Student: How does a binder hold on to a site where exposed hydrophobic side chains lie among charged and polar ones?

Tutor: Generally, it has to cover the greasy surface while offering partners to the polar groups it takes out of water. Here that surface belongs to a response regulator from Mucilaginibacter, possibly just one domain of it, and the binder is a 74-residue minibinder. Every structure and every change in binding we discuss is computed, not measured.

Student: The target sequence is: MCNLFVLEDDLVQQYIIKANLAQFKVFQDISYYENGSPLVDYLHANKTNPDCLPDMMFVDLEMPGVNGWKVLDELNKLNNSLCKQIIVYIITTSISLGDRMRALKYDFVREFISKPVTKQTYIEISRDAEKMVSGSPELEAS

The starting binder is: QNLTKAETRRIQEIVVILYKKMVASGEPLTLDESEALLKEVFKEEGVKSKKIRRNAILKMRATHPQFMVVFEPN

Each round edits the running best and is compared with it. What does Gln12Phe do, in the binder's first helix?

Tutor: It is predicted to bind much more weakly. Gln12 lies against the target's Asp10, Leu11 and Val12, whereas the phenylalanine variant has no reliable bound arrangement. A rigid ring may be too bulky here, and it offers the aspartate no polar partner.

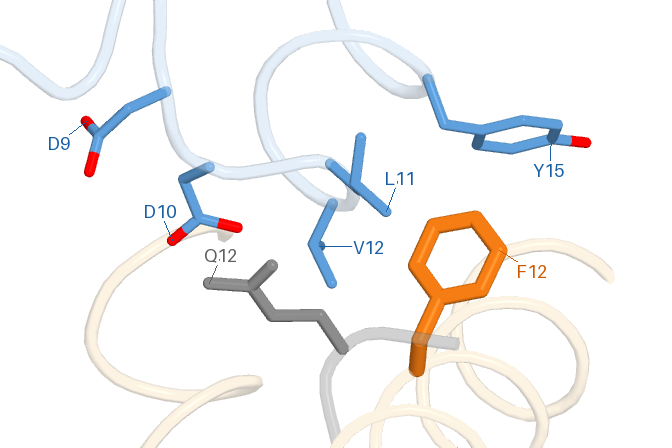
Gln12Phe near target Asp10, Leu11 and Val12, with the old side chain gray, the new one orange and target residues blue. The close-ups each come from a single predicted structure, whose polar contacts are dashed; some don't hold up in repeat predictions, and the text doesn't count them.

Student: What about Lys20Met, further along that helix?

Tutor: A large predicted loss. Lys20 rests on the target's Tyr15, and with methionine the complex cannot be placed with confidence. Both side chains are long and flexible, so the charged tip may matter, though no salt bridge is seen that would explain it.

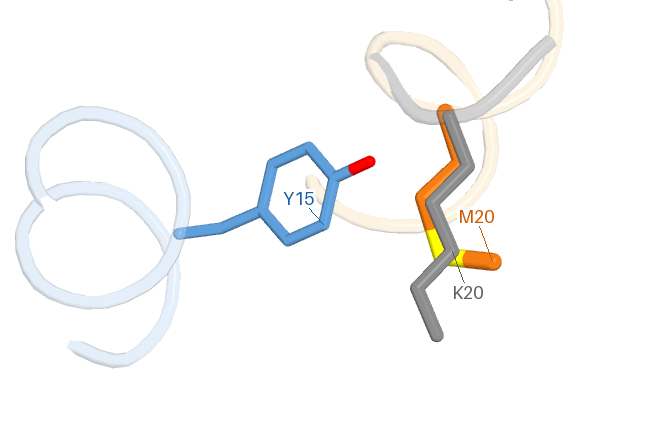
Lys20Met beside the target's Tyr15.

Student: And Arg9Asp, also in the first helix?

Tutor: That is predicted to impair binding severely. Arg9 lies against the target's Leu11 and forms a salt bridge with its Glu34. Aspartate is short and bears the same charge as that glutamate, which plausibly explains why no dependable pose remains.

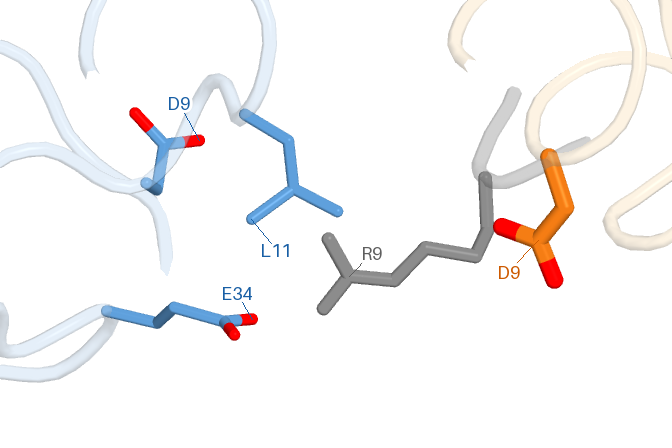
Arg9Asp with target Asp9, Leu11 and Glu34.

Student: How does Val16Gly fare?

Tutor: Predicted binding is far weaker. The binder's Val16 nestles among the target's Leu11, Val12 and Tyr15, and with glycine the docking becomes uncertain. Removing the side chain probably leaves a hole in this hydrophobic patch, and glycine also tends to loosen helices.

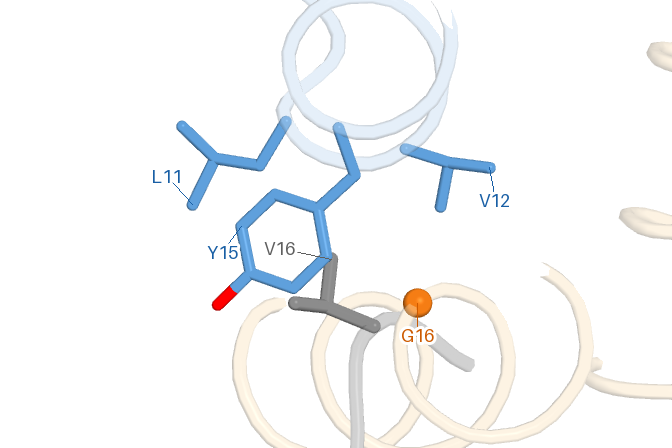
Val16Gly among target Leu11, Val12 and Tyr15.

Student: What happens with Lys20Tyr?

Tutor: The prediction is a heavy loss. One might imagine a ring replacing lysine's contact with the target's Tyr15 by stacking on it, but no convincing complex forms. Neither this aromatic residue nor methionine appears to supply what lysine does.

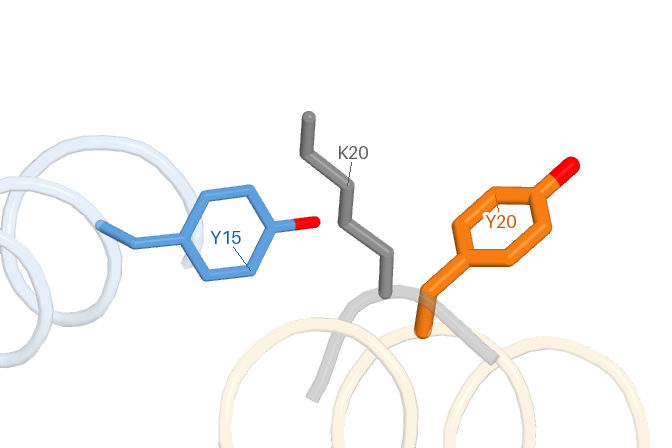
Lys20Tyr near target Tyr15, with the variant laid onto the earlier design's pose.

Student: What does Gln12Asn give?

Tutor: It is predicted to bind far more weakly, with no trustworthy pose. Asparagine keeps the amide but is a carbon shorter, so it may fail to span the target's Asp10, Leu11 and Val12 as glutamine does. Polarity alone seems insufficient.

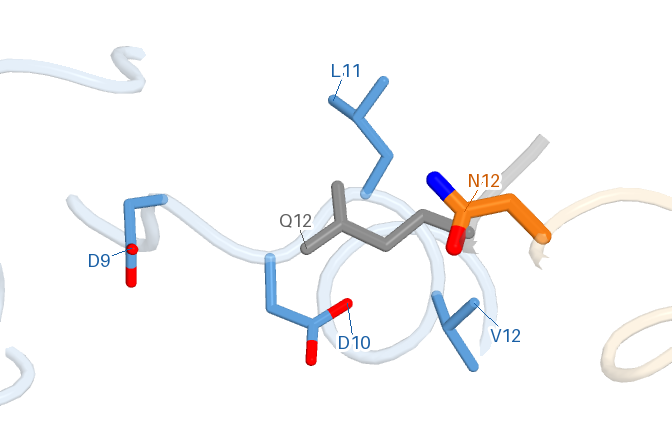
Gln12Asn with target Asp9, Asp10, Leu11 and Val12.

Student: How about Arg9Asn?

Tutor: A large predicted loss, and the binder's placement is unresolved. Asparagine lacks the charge and length that arginine brings to the target's Glu34 and Leu11. Since it is neutral, repulsion is unlikely to be the whole story behind the aspartate result.

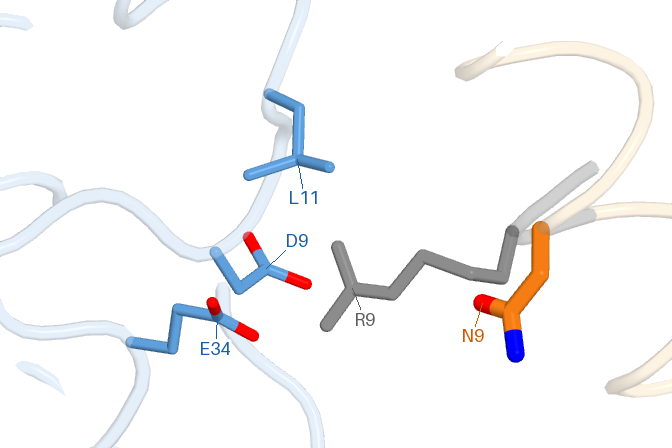
Arg9Asn near target Asp9, Leu11 and Glu34.

Student: And Arg9Tyr?

Tutor: It is predicted to impair binding greatly. Here the contacts can be read: tyrosine still lies on the target's Leu11, but the salt bridge to Glu34 is gone. That suggests covering the leucine is only part of arginine's job.

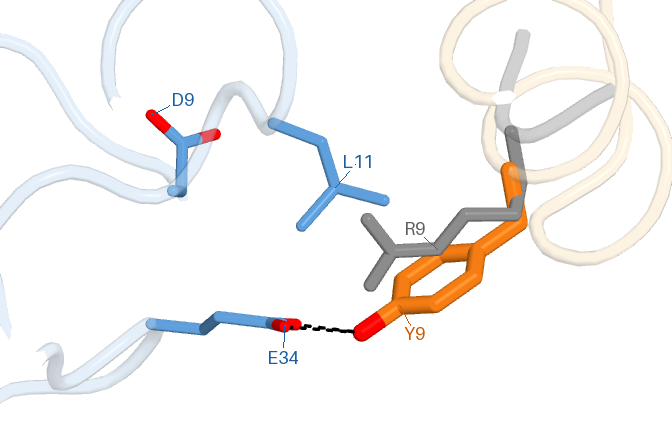
Arg9Tyr alongside target Asp9, Leu11 and Glu34.

Student: What does Val23Tyr do, later in the first helix?

Tutor: It is predicted to bind more tightly. Val23 makes no lasting contact with the target, while tyrosine reaches the target's Tyr15 and Ala19. The longer aromatic side chain probably extends the hydrophobic interface onto surface that valine cannot cover. This design becomes the running best.

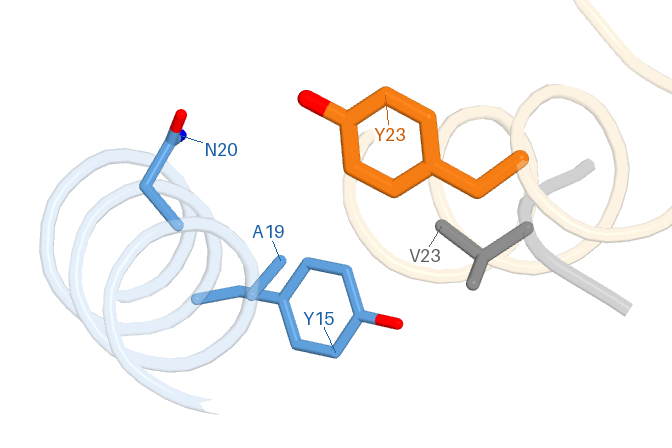
Val23Tyr with target Tyr15, Ala19 and Asn20.

Student: With Tyr23 in place, what about Glu13Ala?

Tutor: Predicted binding is essentially unchanged. Glu13, in the binder's first helix, only grazes the target's Leu11, and alanine has no steady contact. The position seems peripheral, so little is at stake. The running best keeps Glu13.

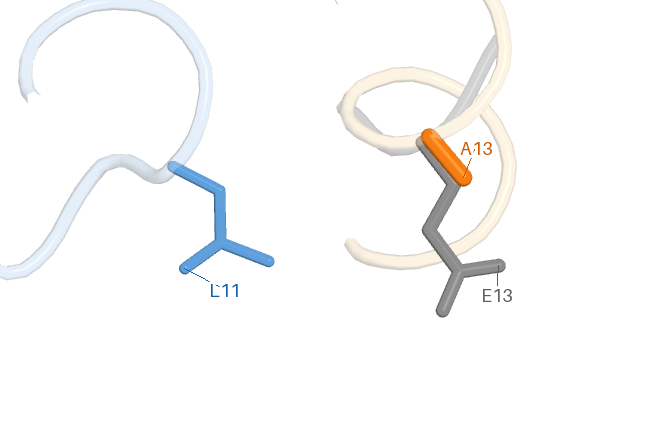
Glu13Ala near the target's Leu11.

Student: How does Arg9Gln turn out?

Tutor: It is predicted to bind much more weakly, and no firm pose emerges. Glutamine is longer than asparagine and can donate hydrogen bonds, but it cannot reproduce arginine's salt bridge with the target's Glu34. The added Tyr23 apparently does not make up for that.

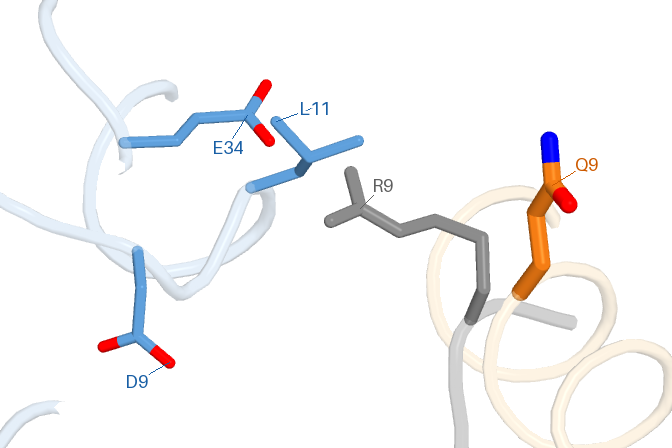
Arg9Gln with target Asp9, Leu11 and Glu34.

Student: And Val16Ala?

Tutor: A large predicted loss, leaving the bound arrangement in doubt. Alanine suits helices well, so glycine's flexibility is unlikely to explain both results. The shared problem is probably too little side chain to fill the space between the target's Leu11, Val12 and Tyr15.

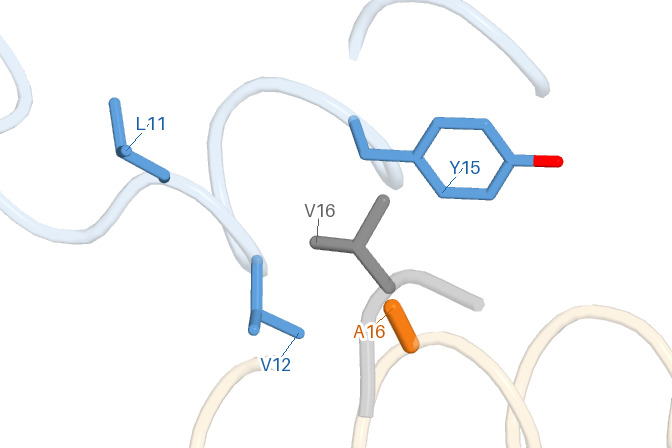
Val16Ala among target Leu11, Val12 and Tyr15.

Student: What comes of Gln12Met?

Tutor: Binding is predicted to be sharply impaired. Methionine has roughly glutamine's reach, yet the contacts with the target's Asp10, Leu11 and Val12 give way to an uncertain pose. Taken with phenylalanine and asparagine, this suggests the position needs both the length and the amide.

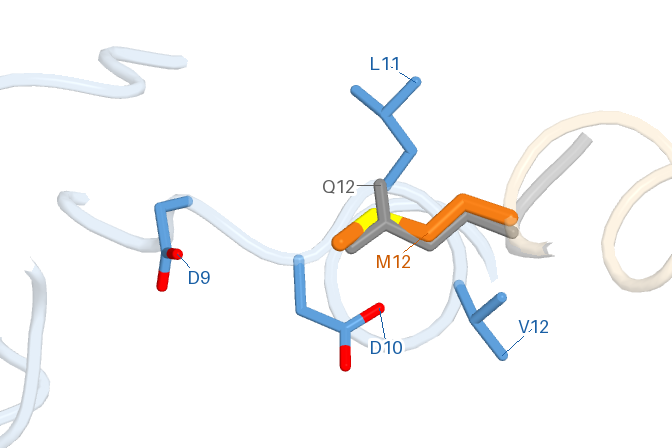
Gln12Met beside target Asp9, Asp10, Leu11 and Val12.

Student: What about Lys59Leu, in the binder's third helix?

Tutor: The variant is predicted to bind far more weakly. Lys59 forms a salt bridge with the target's Asp10 and leans on its Val12. Leucine could suit the valine but would leave the aspartate unpaired, which may be why no credible pose is found.

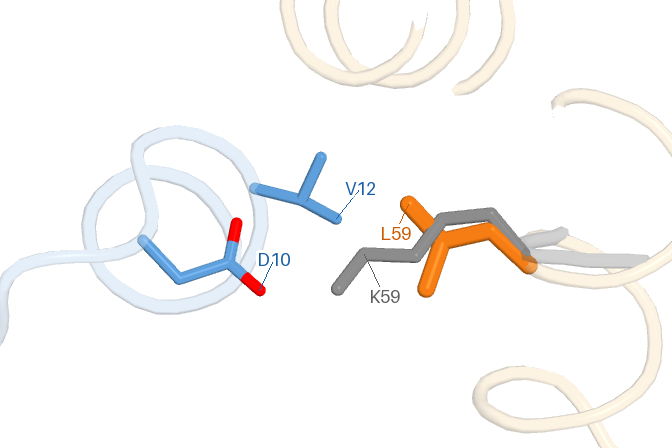
Lys59Leu near target Asp10 and Val12, with the variant laid onto the earlier design's pose.

Student: And Thr63Ser, a turn further along?

Tutor: A large predicted gain. Thr63 presses on the target's Val12 and Ile16, whereas serine only brushes those and Gln13. Elsewhere, the binder's Gln66 gains contact with the target's Ile16 and Pro116, and its Phe67 with the target's Tyr15. Meanwhile the binder's Tyr19 leaves the target's Ile16, and its Tyr23 leaves the target's Tyr15.

Student: How can a smaller side chain do that?

Tutor: Threonine's extra methyl may act as a wedge, and removing it may let the third helix settle more closely onto the target. That is an inference from the shifted contacts. The running best now carries Tyr23 and Ser63.

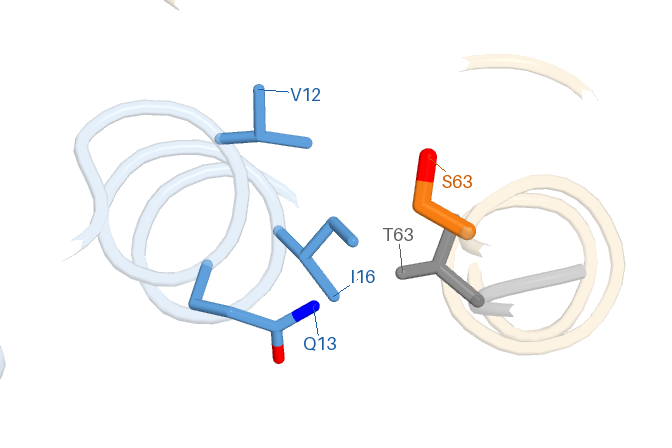
Thr63Ser with target Val12, Gln13 and Ile16.

Student: What does Val70Lys do, later in the third helix?

Tutor: It is predicted to impair binding greatly. Val70 sits on the target's Ala19 and Asn20, with backbone hydrogen bonds to the target's Asn20 and Lys119. Lysine holds no steady contact. The binder's Asn74 also loses its hydrogen bond to the target's Gln23 and its contact with Ile123, although the binder's Tyr23 regains the target's Tyr15. A long, charged residue probably fits this spot poorly and dislodges the end of the chain.

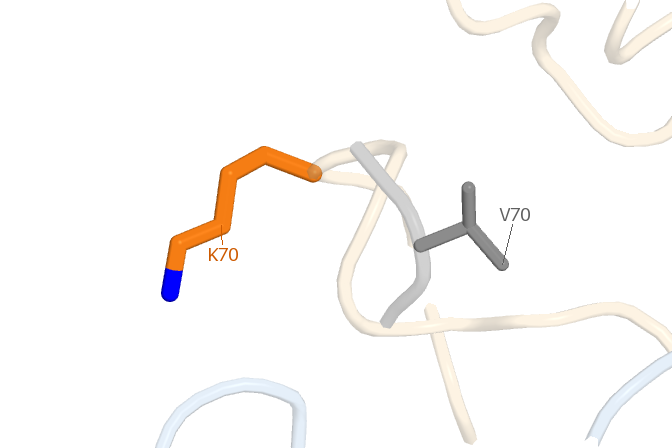
Val70Lys, with the old binder laid onto the new pose and no target residue close enough to be drawn.

Student: How does Arg9Lys fare?

Tutor: A large predicted loss, with no secure pose, even though the positive charge is kept. Arginine's longer reach and flat guanidinium group may be what let it pair with the target's Glu34 while covering Leu11. That would fit all the replacements tried here.

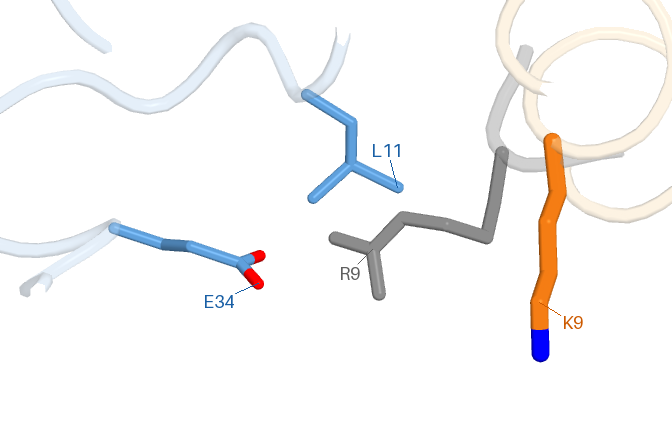
Arg9Lys near target Leu11 and Glu34.

Student: And Phe67Trp, in the third helix?

Tutor: It is predicted to bind about as tightly as the running best. Tryptophan keeps phenylalanine's contacts with the target's Tyr15 and Ile16 and adds Ala19, while the binder's Tyr19 regains the target's Ile16. There seems to be room for the larger ring, but the contacts do not explain why the extra coverage brings no predicted gain. Phe67 stays.

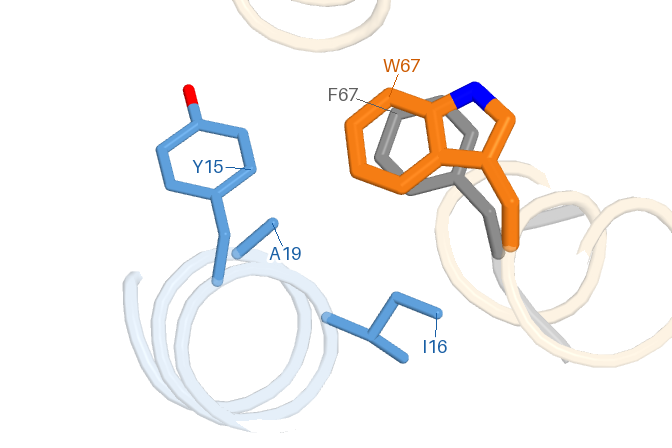
Phe67Trp with target Tyr15, Ile16 and Ala19.

Student: What about Lys59Met?

Tutor: Predicted binding is much weaker, and the docking is unreliable. Methionine resembles the flexible stem of lysine that lies on the target's Val12, but it cannot form the salt bridge with Asp10. Together with leucine, it points to the charge as the likely missing piece.

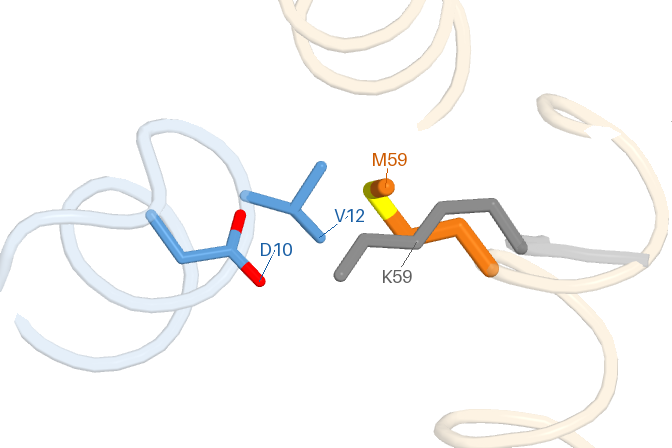
Lys59Met near target Asp10 and Val12, with the variant laid onto the earlier design's pose.

Student: Which design is best overall?

Tutor: The one carrying Val23Tyr and Thr63Ser. It is predicted to bind much more tightly than the start, with a confidently modelled interface. Its sequence is: QNLTKAETRRIQEIVVILYKKMYASGEPLTLDESEALLKEVFKEEGVKSKKIRRNAILKMRASHPQFMVVFEPN

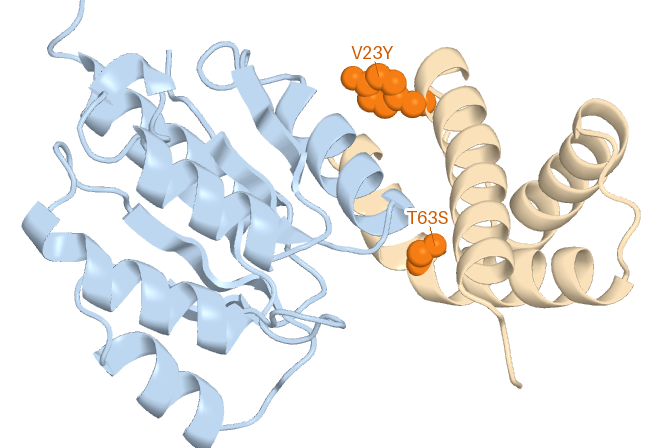
The final complex, with the target pale blue, the binder pale orange and the side chains that differ from the start as orange spheres.

Student: So what does this target want from a binder?

Tutor: The predictions favor hydrophobic cover over the target's Leu11, Val12, Tyr15, Ile16 and Ala19, bordered by well-matched polar groups. On the binder, that means Arg9 pairing with target Glu34 and Lys59 with target Asp10. It also means Gln12, which in the final model hydrogen bonds to the backbone of target Leu11. Binder Val16 supplies hydrophobic bulk, and Lys20 is favored against target Tyr15 for reasons that remain unclear.

Further along, they favor a far-reaching aromatic residue at binder position 23, a small serine at 63, either phenylalanine or tryptophan at 67, and a compact valine at 70. In the final model, the binder's Gln66 hydrogen bonds to target Gln13, and the backbone of its Val69, Val70 and Glu72 to target Lys119, though only Val70 among these is tested.

They disfavor shrinking the binder's Val16, swapping its Lys20 or Lys59 for uncharged residues, and putting lysine at position 70. They also disfavor replacing its Arg9 or Gln12, even with close chemical relatives.